# Designing a minibinder for an Enterococcaceae N-acetyltransferase

The target is an N-acetyltransferase from Enterococcaceae.

Target sequence: MIRPIKREDLATIAEINAIELGYSVPGEVVEKQFNTVISDSNHIVLVYVDDMNQEVLGYVHAEKYNTLYSDELLNVLGLAVTTKAHHRGIGKQLMQALEDKARARGIWSIRLNSGEERHEAHRFYEHIGYVSPKKQKKYFKDLRNKL

Starting binder sequence: MREYTARERHFLDFVRFFREKGFSDLVVAKFYEAFRAGVGPIDLRGLLPYLSPEEREKLRQFIREEFLRWLAERARQ

Folding the sequences together gives this model.
């Protein structure tokens, strides 16, 4: 079944993020970010739970995305499914649940960025109806650095 | 001796894990290449393709156990 994220899911989410997305942060950071996200109605975080053993197998995270030149849309910040549960339609079910929540809120567009190297993810999104009309460069500046 | 930040401790725990759990020199080298202290998350993307299924399972368990240890430590505060 698909449900909102709970605090008890965080150990499994950290595992999924490290193994499937390749990013790991300290538990303090995970909890701080969870507290921020769960207290903010602009965020939607859904988990897929295996009904047989109650294991969290994947999640999707999106935020409301507003600009001064477009209608409101959702921006997907993360989608990951544990390797052992790949190719079982779980990613599609998570995205469909997110799309249903978008429609219920009067939001008609969803956007996301996917790393250039994530070819399987690209095929997945295209398979479920997403289009990639342009590419973007990512810029970064660490404000703690000095000359 | 100063106290380490949470991010520094997290990095050092990974260093110890890779050194002590029998990972190949290639995997250890890939981990050090990816490290960027204090800038962002530990980025494992460069090393994950080089992990055997057994090494991937060791890493998976380490991530879970590290988070659970942090929760247990927090509960004592």
């Amino acid at each position: 079944m698909i449900r909102p994220i709970k605090r008890e899911d965080l150990a499994t989410i950290a595992e999924i993020n490290a193994i499937e997305l390749g990013y790991s942060v300290p538990g303090e950071v995970v909890e701080k970010q969870f507290n921020t996200v769960i207290s903010d109605s602009n965020h939607i975080v859904l988990v897929y739970v295996d009904d047989m053993n109650q294991e969290v197998l994947g999640y999707v995270h999106a935020e409301k995305y507003n600009t001064l030149y477009s209608d409101e849309l959702l921006n997907v910040l993360g989608l990951a499914v544990t390797t052992k549960a790949h190719h079982r339609g779980i990613g599609k079910q998570l995205m469909q649940a997110l799309e249903d929540k978008a429609r219920a809120r009067g939001i008609w567009s969803i956007r996301l960025n996917s790393g250039e190297e994530r070819h399987e993810a690209h095929r997945f999104y295209e398979h479920i109806g997403y289009v990639s009309p342009k590419k973007q460069k990512k810029y970064f500046k660490d404000l703690r650095n000095k000359l | 001796m100063r106290e380490y930040t949470a991010r520094e401790r997290h990095f050092l725990d990974f260093v110890r894990f890779f050194r002590e759990k029998g990972f190949s020199d290639l995997v250890v080298a890939k981990f050090y290449e990816a490290f960027r202290a204090g800038v962002g998350p530990i980025d494992l993307r460069g090393l994950l393709p080089y992990l055997s299924p057994e090494e991937r399972e060791k890493l998976r368990q380490f991530i879970r156990e590290e988070f659970l240890r942090w929760l247990a430590e927090r509960a004592r505060q």

All structures here are computed, and every outcome rests on a prediction model's score for the interface, with nothing measured.

## The binder's loop and flanking helices

Problem: What do H10I, L48F and R64N together do to the starting binder?

Solution: The mutant is far inferior by the score and is discarded. It has no reliable modelled pose. In the parent sequence, His10 hydrogen-bonds to target Ser24 and the Val25 backbone, Leu48 rests on target Ile19, and Arg64 bonds to target Thr12 and Glu15. Isoleucine cannot make histidine's side-chain bonds, and asparagine lacks arginine's charge, but no single change can be blamed.

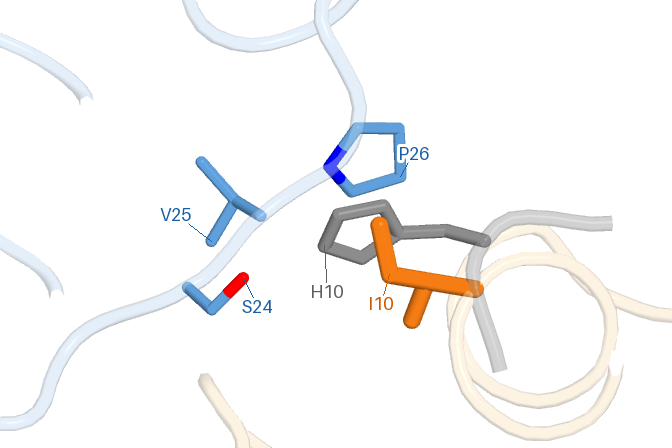
H10I beside target Ser24, Val25 and Pro26, with the old side chain gray, the new one orange and target residues blue. The close-ups each come from a single predicted structure, whose polar contacts are dashed; the text counts only contacts that most of the models share.

Problem: How does R45P fare in the binder's loop?

Solution: By the score it is far inferior, so Arg45 stays. Arginine hydrogen-bonds to target Tyr23 and forms a salt bridge with target Glu117, whereas the mutant cannot be placed with confidence. Proline offers neither interaction and may also distort the neighbouring binder Leu44, whose backbone bonds to target Gly22.

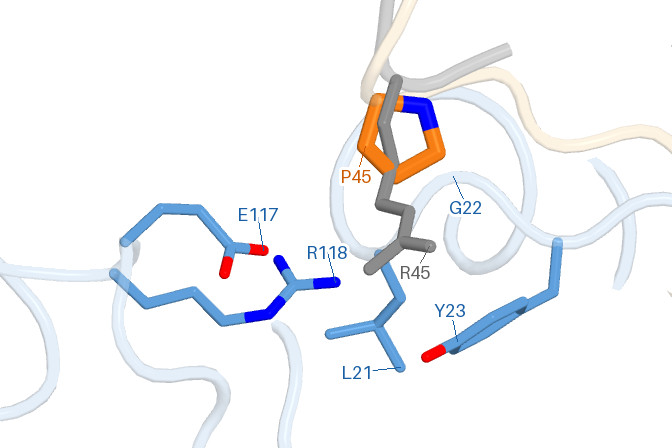
R45P near target Gly22, Tyr23, Glu117 and Arg118.

Problem: What follows from combining P41G, R64K and F67Y?

Solution: This mutant is superior by the score and becomes the parent sequence. In the loop, Gly41 gives up proline's contact with target Tyr23 and only grazes Ser24 and Val25. On helix 3, Lys64 lies against target Ala11 and Glu15 without arginine's polar bonds, while Tyr67 keeps the ring's contacts with target Leu10, Ala11, Gly27 and Val30. A more flexible loop might help, but the contacts do not explain the gain.

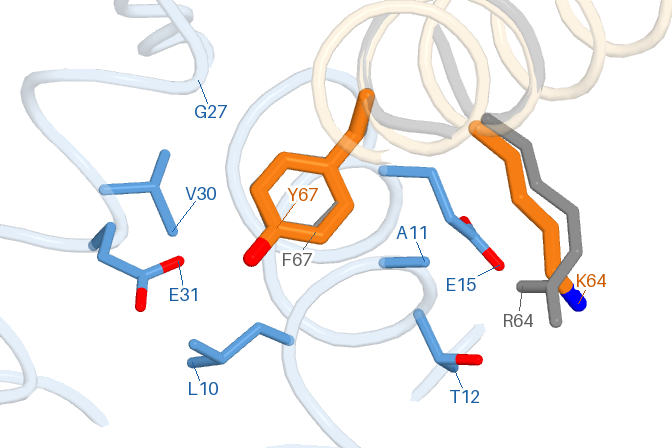
F67Y and R64K among target Leu10, Ala11, Glu15, Gly27 and Val30.

Problem: What is the effect of F18A, R36E and Y50H?

Solution: The combination is inferior by the score and is dropped. These positions, in helix 1, helix 2 and the loop, make no lasting target contact before or after. Elsewhere, binder His10 trades packing on target Ser24 for a bond to the Val25 backbone, and binder Arg56 reaches target Ile19. These shifts leave the decline unexplained.

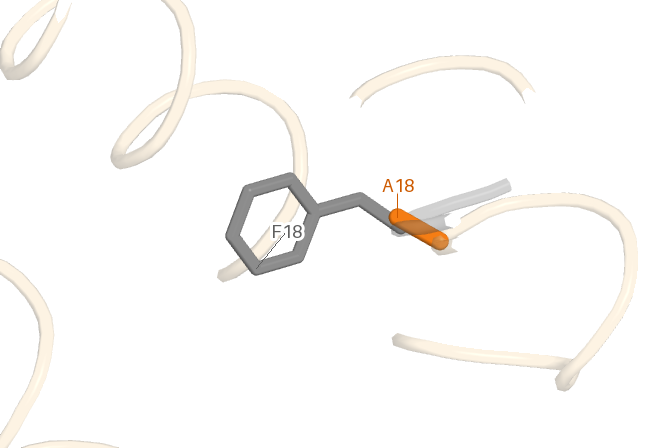
F18A, with no target residue close enough to draw.

Problem: What happens with L48S in the loop?

Solution: A large drop leaves the mutant inferior by the score, and Leu48 is retained. Leucine covers target Ile19, but small, polar serine makes no stable contact. Binder Leu59 also leaves Ile19, and binder Arg60 loses its bonds to target Glu20 and Thr82. Although some contacts form elsewhere, nonpolar cover for Ile19 appears important.

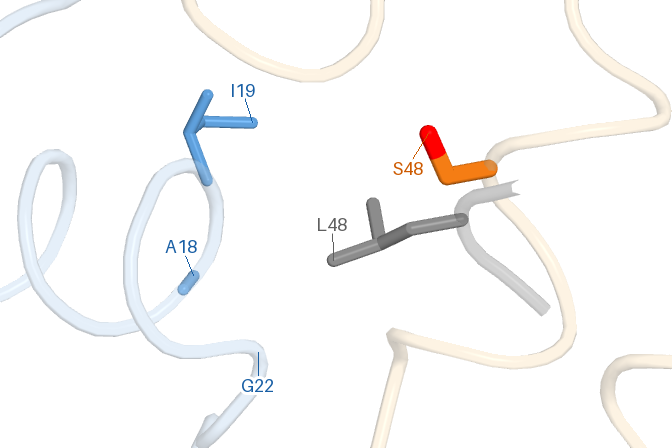
L48S near target Ala18, Ile19 and Gly22.

Problem: How do H10D, F14Y and R45I compare with the parent sequence?

Solution: They are jointly inferior by the score, and none is kept. On helix 1, Asp10 touches only target Pro26, losing histidine's bond to Ser24, while Tyr14 adds its own bond to that serine. Ile45 still leans on target Tyr23 but cannot hydrogen-bond to it or pair with Glu117. The one new bond seems not to offset the losses.

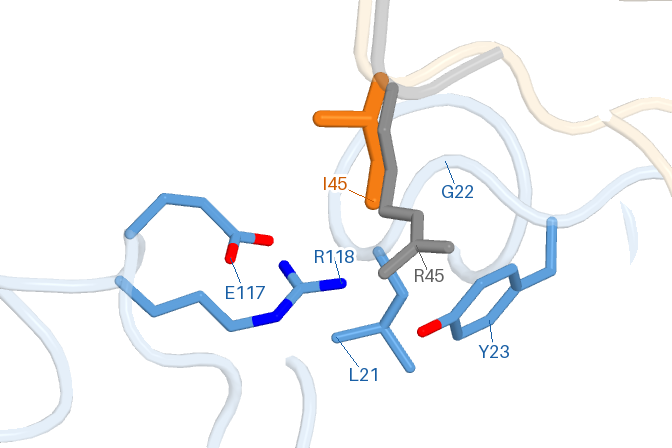
R45I near target Tyr23, Glu117 and Arg118.

Problem: What does R60M do on helix 3?

Solution: The mutant is greatly inferior by the score, so Arg60 remains. Methionine preserves the packing against target Glu15 and Ile19. It loses arginine's salt bridges to Glu15 and Glu20 and its hydrogen bonds to Thr82 and Thr83. This acidic, polar pocket evidently needs more than a long nonpolar chain.

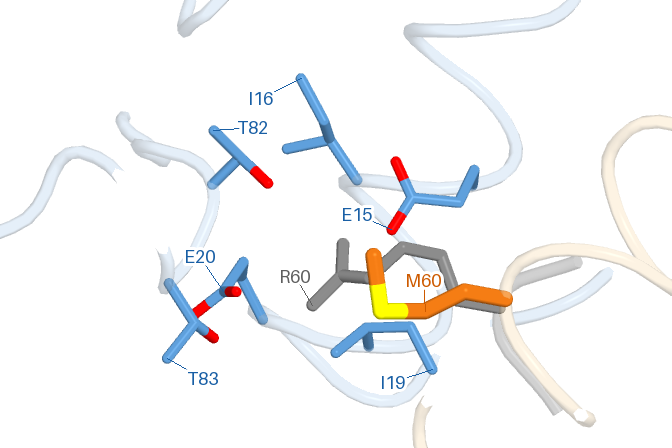
R60M among target Glu15, Ile19, Glu20, Thr82 and Thr83.

## Around the binder's contact face

Problem: What results from F18A, R36E and E66N?

Solution: The score rates this mutant superior, making it the new parent sequence. None of the three positions holds a target contact, before or after. Hydrogen bonds appear from binder His10, Lys64 and Trp70 to target Val25, Thr12 and Glu28 respectively, while binder Arg60 loses its bonds to target Glu20 and Thr82.

The earlier F18A and R36E mutant carried Y50H instead of E66N, so the difference lies in keeping Tyr50, gaining Asn66, or both. Removing a negative charge from helix 3 could suit this glutamate-rich target surface, though that effect is not isolated.

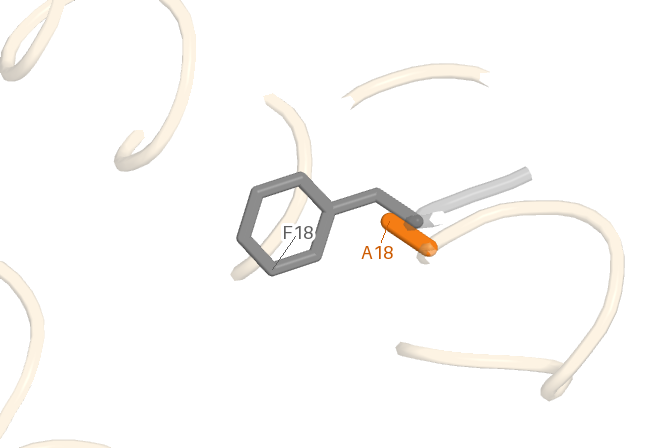
F18A, with no target residue within drawing range.

Problem: Where does a mutant with R45K, I63A and K64L stand?

Solution: It is about level by the score, and the parent sequence stays. Lys45 keeps the hydrogen bond to target Tyr23 but lacks the Glu117 salt bridge. Ala63 retains contact with target Glu15 while losing Ala14 and Ala18, and Leu64 packs like lysine without bonding to target Thr12. Binder Arg60 also loses its salt bridge to target Glu15. New bonds from binder Asn66 to the target backbone at Val25 and Gly27 may compensate.

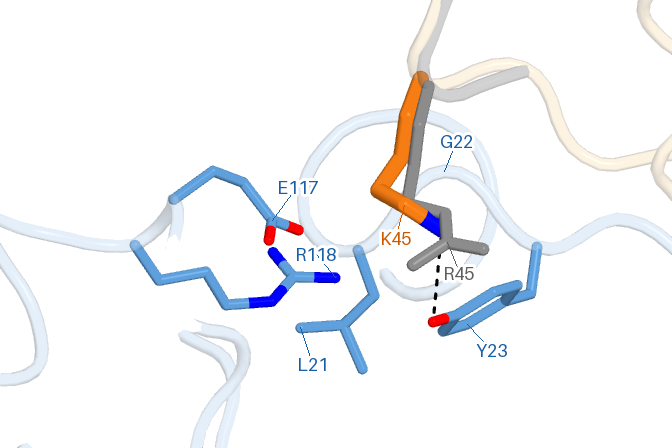
R45K near target Tyr23, Glu117 and Arg118.

Problem: What comes of L44M, R45A and K64I?

Solution: Far inferior by the score, this mutant is set aside. No dependable pose emerges. In the parent sequence, Leu44 fits against target Ala18 and Gly22, Arg45 bonds to target Tyr23 and Glu117, and Lys64 to target Thr12. Alanine's inability to bond to Tyr23 is one plausible cause, but the other changes may contribute.

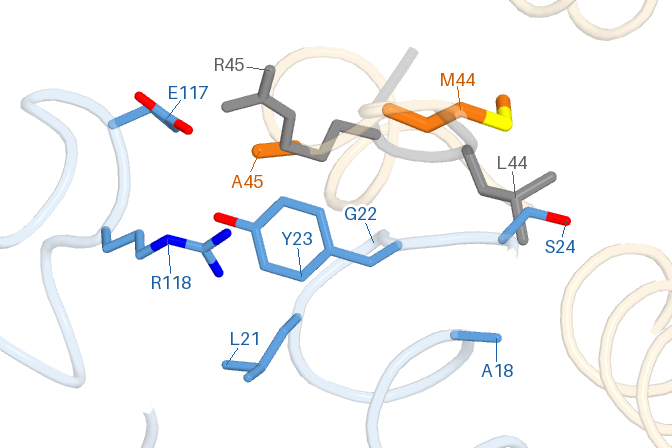
R45A and L44M near target Ala18, Gly22, Tyr23 and Glu117.

## Helix 3 and neighbouring contacts

Problem: How does the binder respond to F14S, D43S and Y67L?

Solution: It becomes far inferior by the score, so all three are rejected. The model finds no convincing placement. The parent sequence has Phe14 against target Ser24, Asp43 against target Tyr23, and Tyr67 spanning target Leu10, Ala11, Gly27 and Val30 while bonding to Glu31. Leucine lacks both the flat ring and the hydroxyl, which may matter, although either serine could share responsibility.

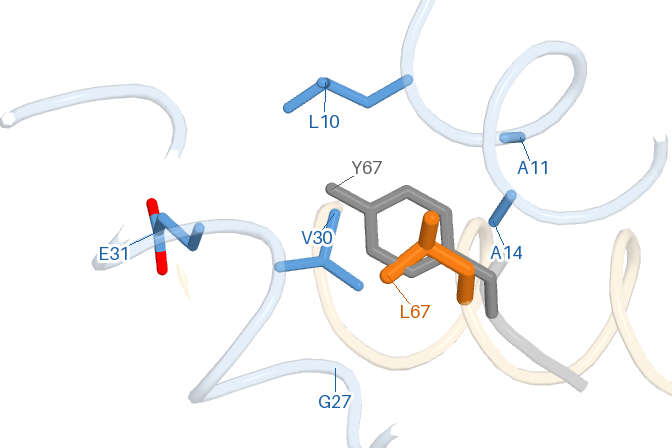
Y67L among target Leu10, Ala11, Gly27, Val30 and Glu31.

Problem: What do R60V, I63M and K64Q do along helix 3?

Solution: By the score, the mutant is inferior by a wide margin and goes no further. Val60 touches only target Ile19, forfeiting the Glu15 salt bridge. Met63 loses target Ala14, and Gln64 loses target Ala11 and Thr12. Binder Arg56 gains a bond to target Thr83, apparently too little to replace thinner packing and two positive charges beside Glu15.

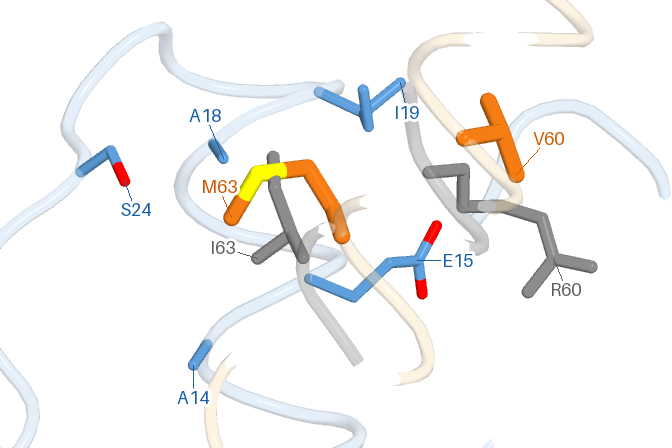
I63M and R60V near target Ala14, Glu15, Ala18 and Ile19.

Problem: What is the outcome of G40H, L59Y and Y67E?

Solution: The score marks the mutant as far inferior, and the parent sequence is unchanged. Its pose is too uncertain to read new contacts. Gly40 originally brushes target Val25 and Pro26, and Leu59 meets target Ile19, so larger rings could crowd either site. Glu67 would bring a negative charge to tyrosine's largely nonpolar patch, near target Glu31. Any of these could contribute.

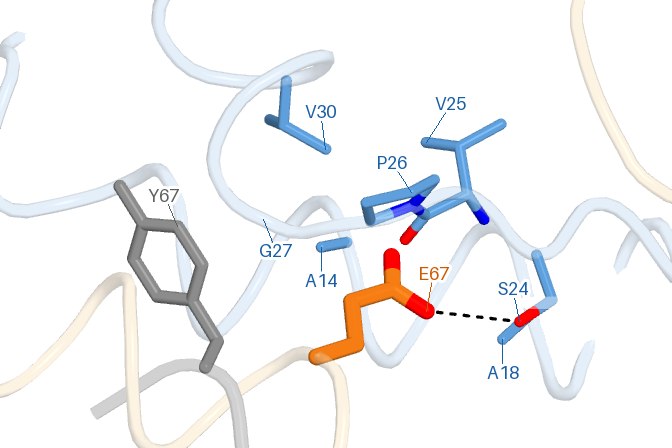
Y67E with target residues including Val25, Pro26, Gly27 and Val30.

Problem: What does L71Q do on helix 3?

Solution: The mutant is comparable by the score and is not adopted. Leu71 only skims target Glu31, and glutamine makes no persistent contact, suggesting a tolerant edge position. Binder Arg60 regains its bonds to target Glu20 and Thr82 without an evident benefit.

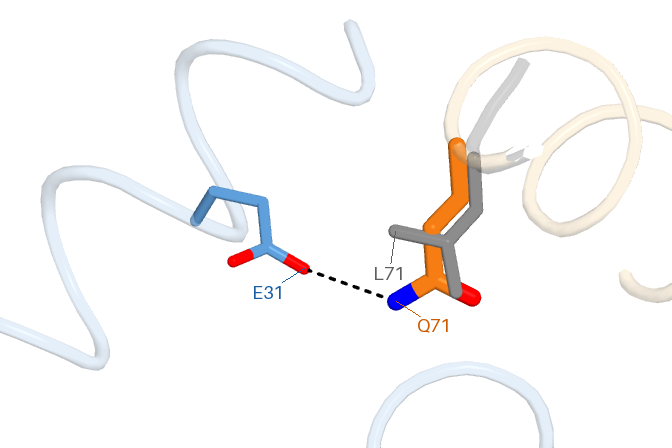
L71Q beside target Glu31.

Problem: How does F14L on helix 1 compare?

Solution: It proves superior by the score and is carried into the parent sequence. Phe14 packs against target Ser24, whereas the smaller leucine makes no regular target contact. Meanwhile, binder Arg60 gains bonds to target Glu20, Thr82 and Thr83. Removing the ring may let the binder settle more favorably, but two of those bonds also appear with L71Q, so they are an incomplete explanation.

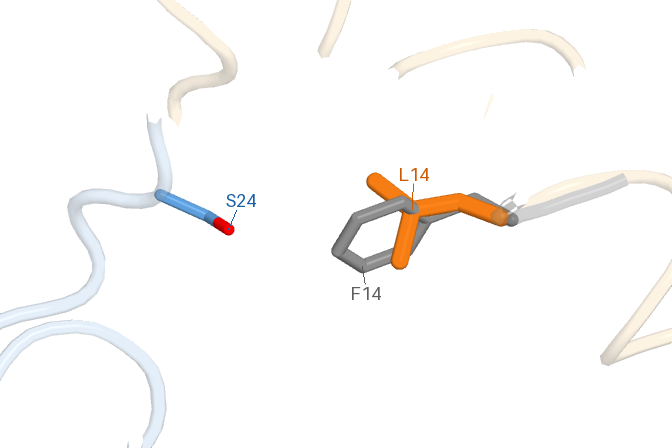
F14L beside target Ser24.

Problem: What does R45Y do in the loop?

Solution: The mutant comes out far inferior by the score, and arginine is kept. Tyrosine lies against target Glu117 and Arg118, abandoning Gly22, Tyr23 and the salt bridge. It removes the like-charge pairing with Arg118, yet that is apparently insufficient. Since the roughly level Lys45 mutant keeps the Tyr23 hydrogen bond, that bond may matter more than the bridge.

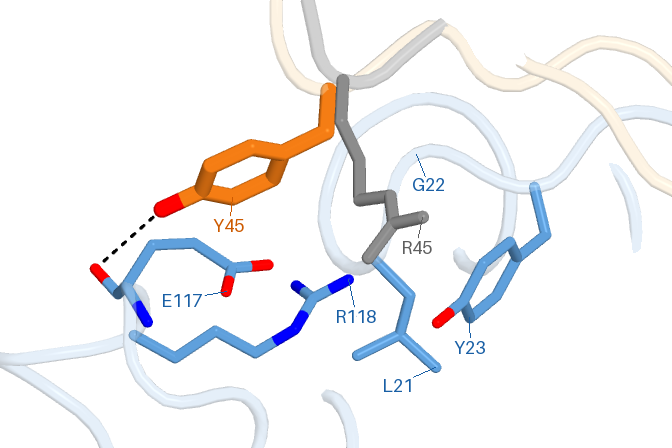
R45Y among target Gly22, Tyr23, Glu117 and Arg118.

Problem: What happens with L48P, L59Q and Y67H?

Solution: This mutant is far inferior by the score and is not retained. It yields no trustworthy pose. Both leucines that cover target Ile19 are replaced, and a smaller, more polar ring takes over from Tyr67 at target Leu10, Ala11, Gly27 and Val30. Weakening two nonpolar patches is a likely cause, though their shares cannot be separated.

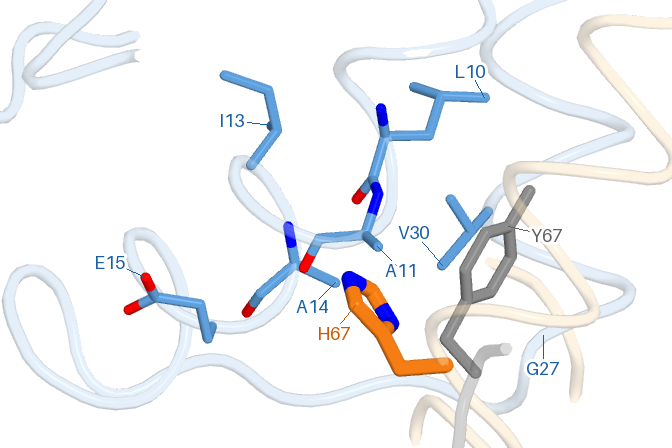
Y67H, laid onto the earlier design's pose, near target Leu10, Ala11, Gly27 and Val30.

## The interface as a whole

The best design carries F14L, F18A, R36E, P41G, R64K, E66N and F67Y. It is far superior to the start by the score, and its interface is predicted with confidence.

Final binder sequence: MREYTARERHFLDLVRFAREKGFSDLVVAKFYEAFEAGVGGIDLRGLLPYLSPEEREKLRQFIKENYLRWLAERARQ

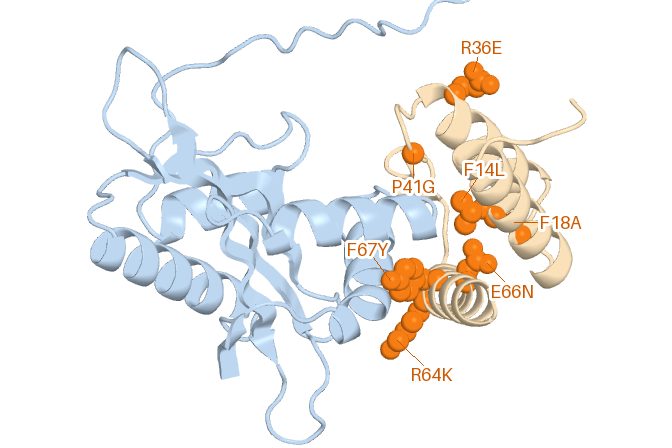
The whole final complex, with the target pale blue, the binder pale orange and side chains that differ from the start as orange spheres.

The predictions favor nonpolar cover for target Ile19 from binder Leu48 and Leu59, with Arg60 alongside to engage target Glu15, Glu20, Thr82 and Thr83. In the loop, binder Ile42 and Leu44 pair their backbones with target Ser24 and Gly22. Position 45 appears to need a long, basic side chain that bonds to target Tyr23.

On helix 3, the predictions favor tyrosine or phenylalanine at 67 over target Leu10, Ala11, Gly27 and Val30, although every alternative is tested alongside other changes. Binder His10 bonds to target Ser24 and Val25, while Trp70 and Arg74 meet target Glu31. Leucine is preferred to phenylalanine at binder position 14, and positions 63, 64 and 71 show some tolerance.

The clearest changes to avoid, by the predictions, are shrinking Leu48 to a polar residue, removing the charged head of Arg60, and putting proline or tyrosine at binder position 45.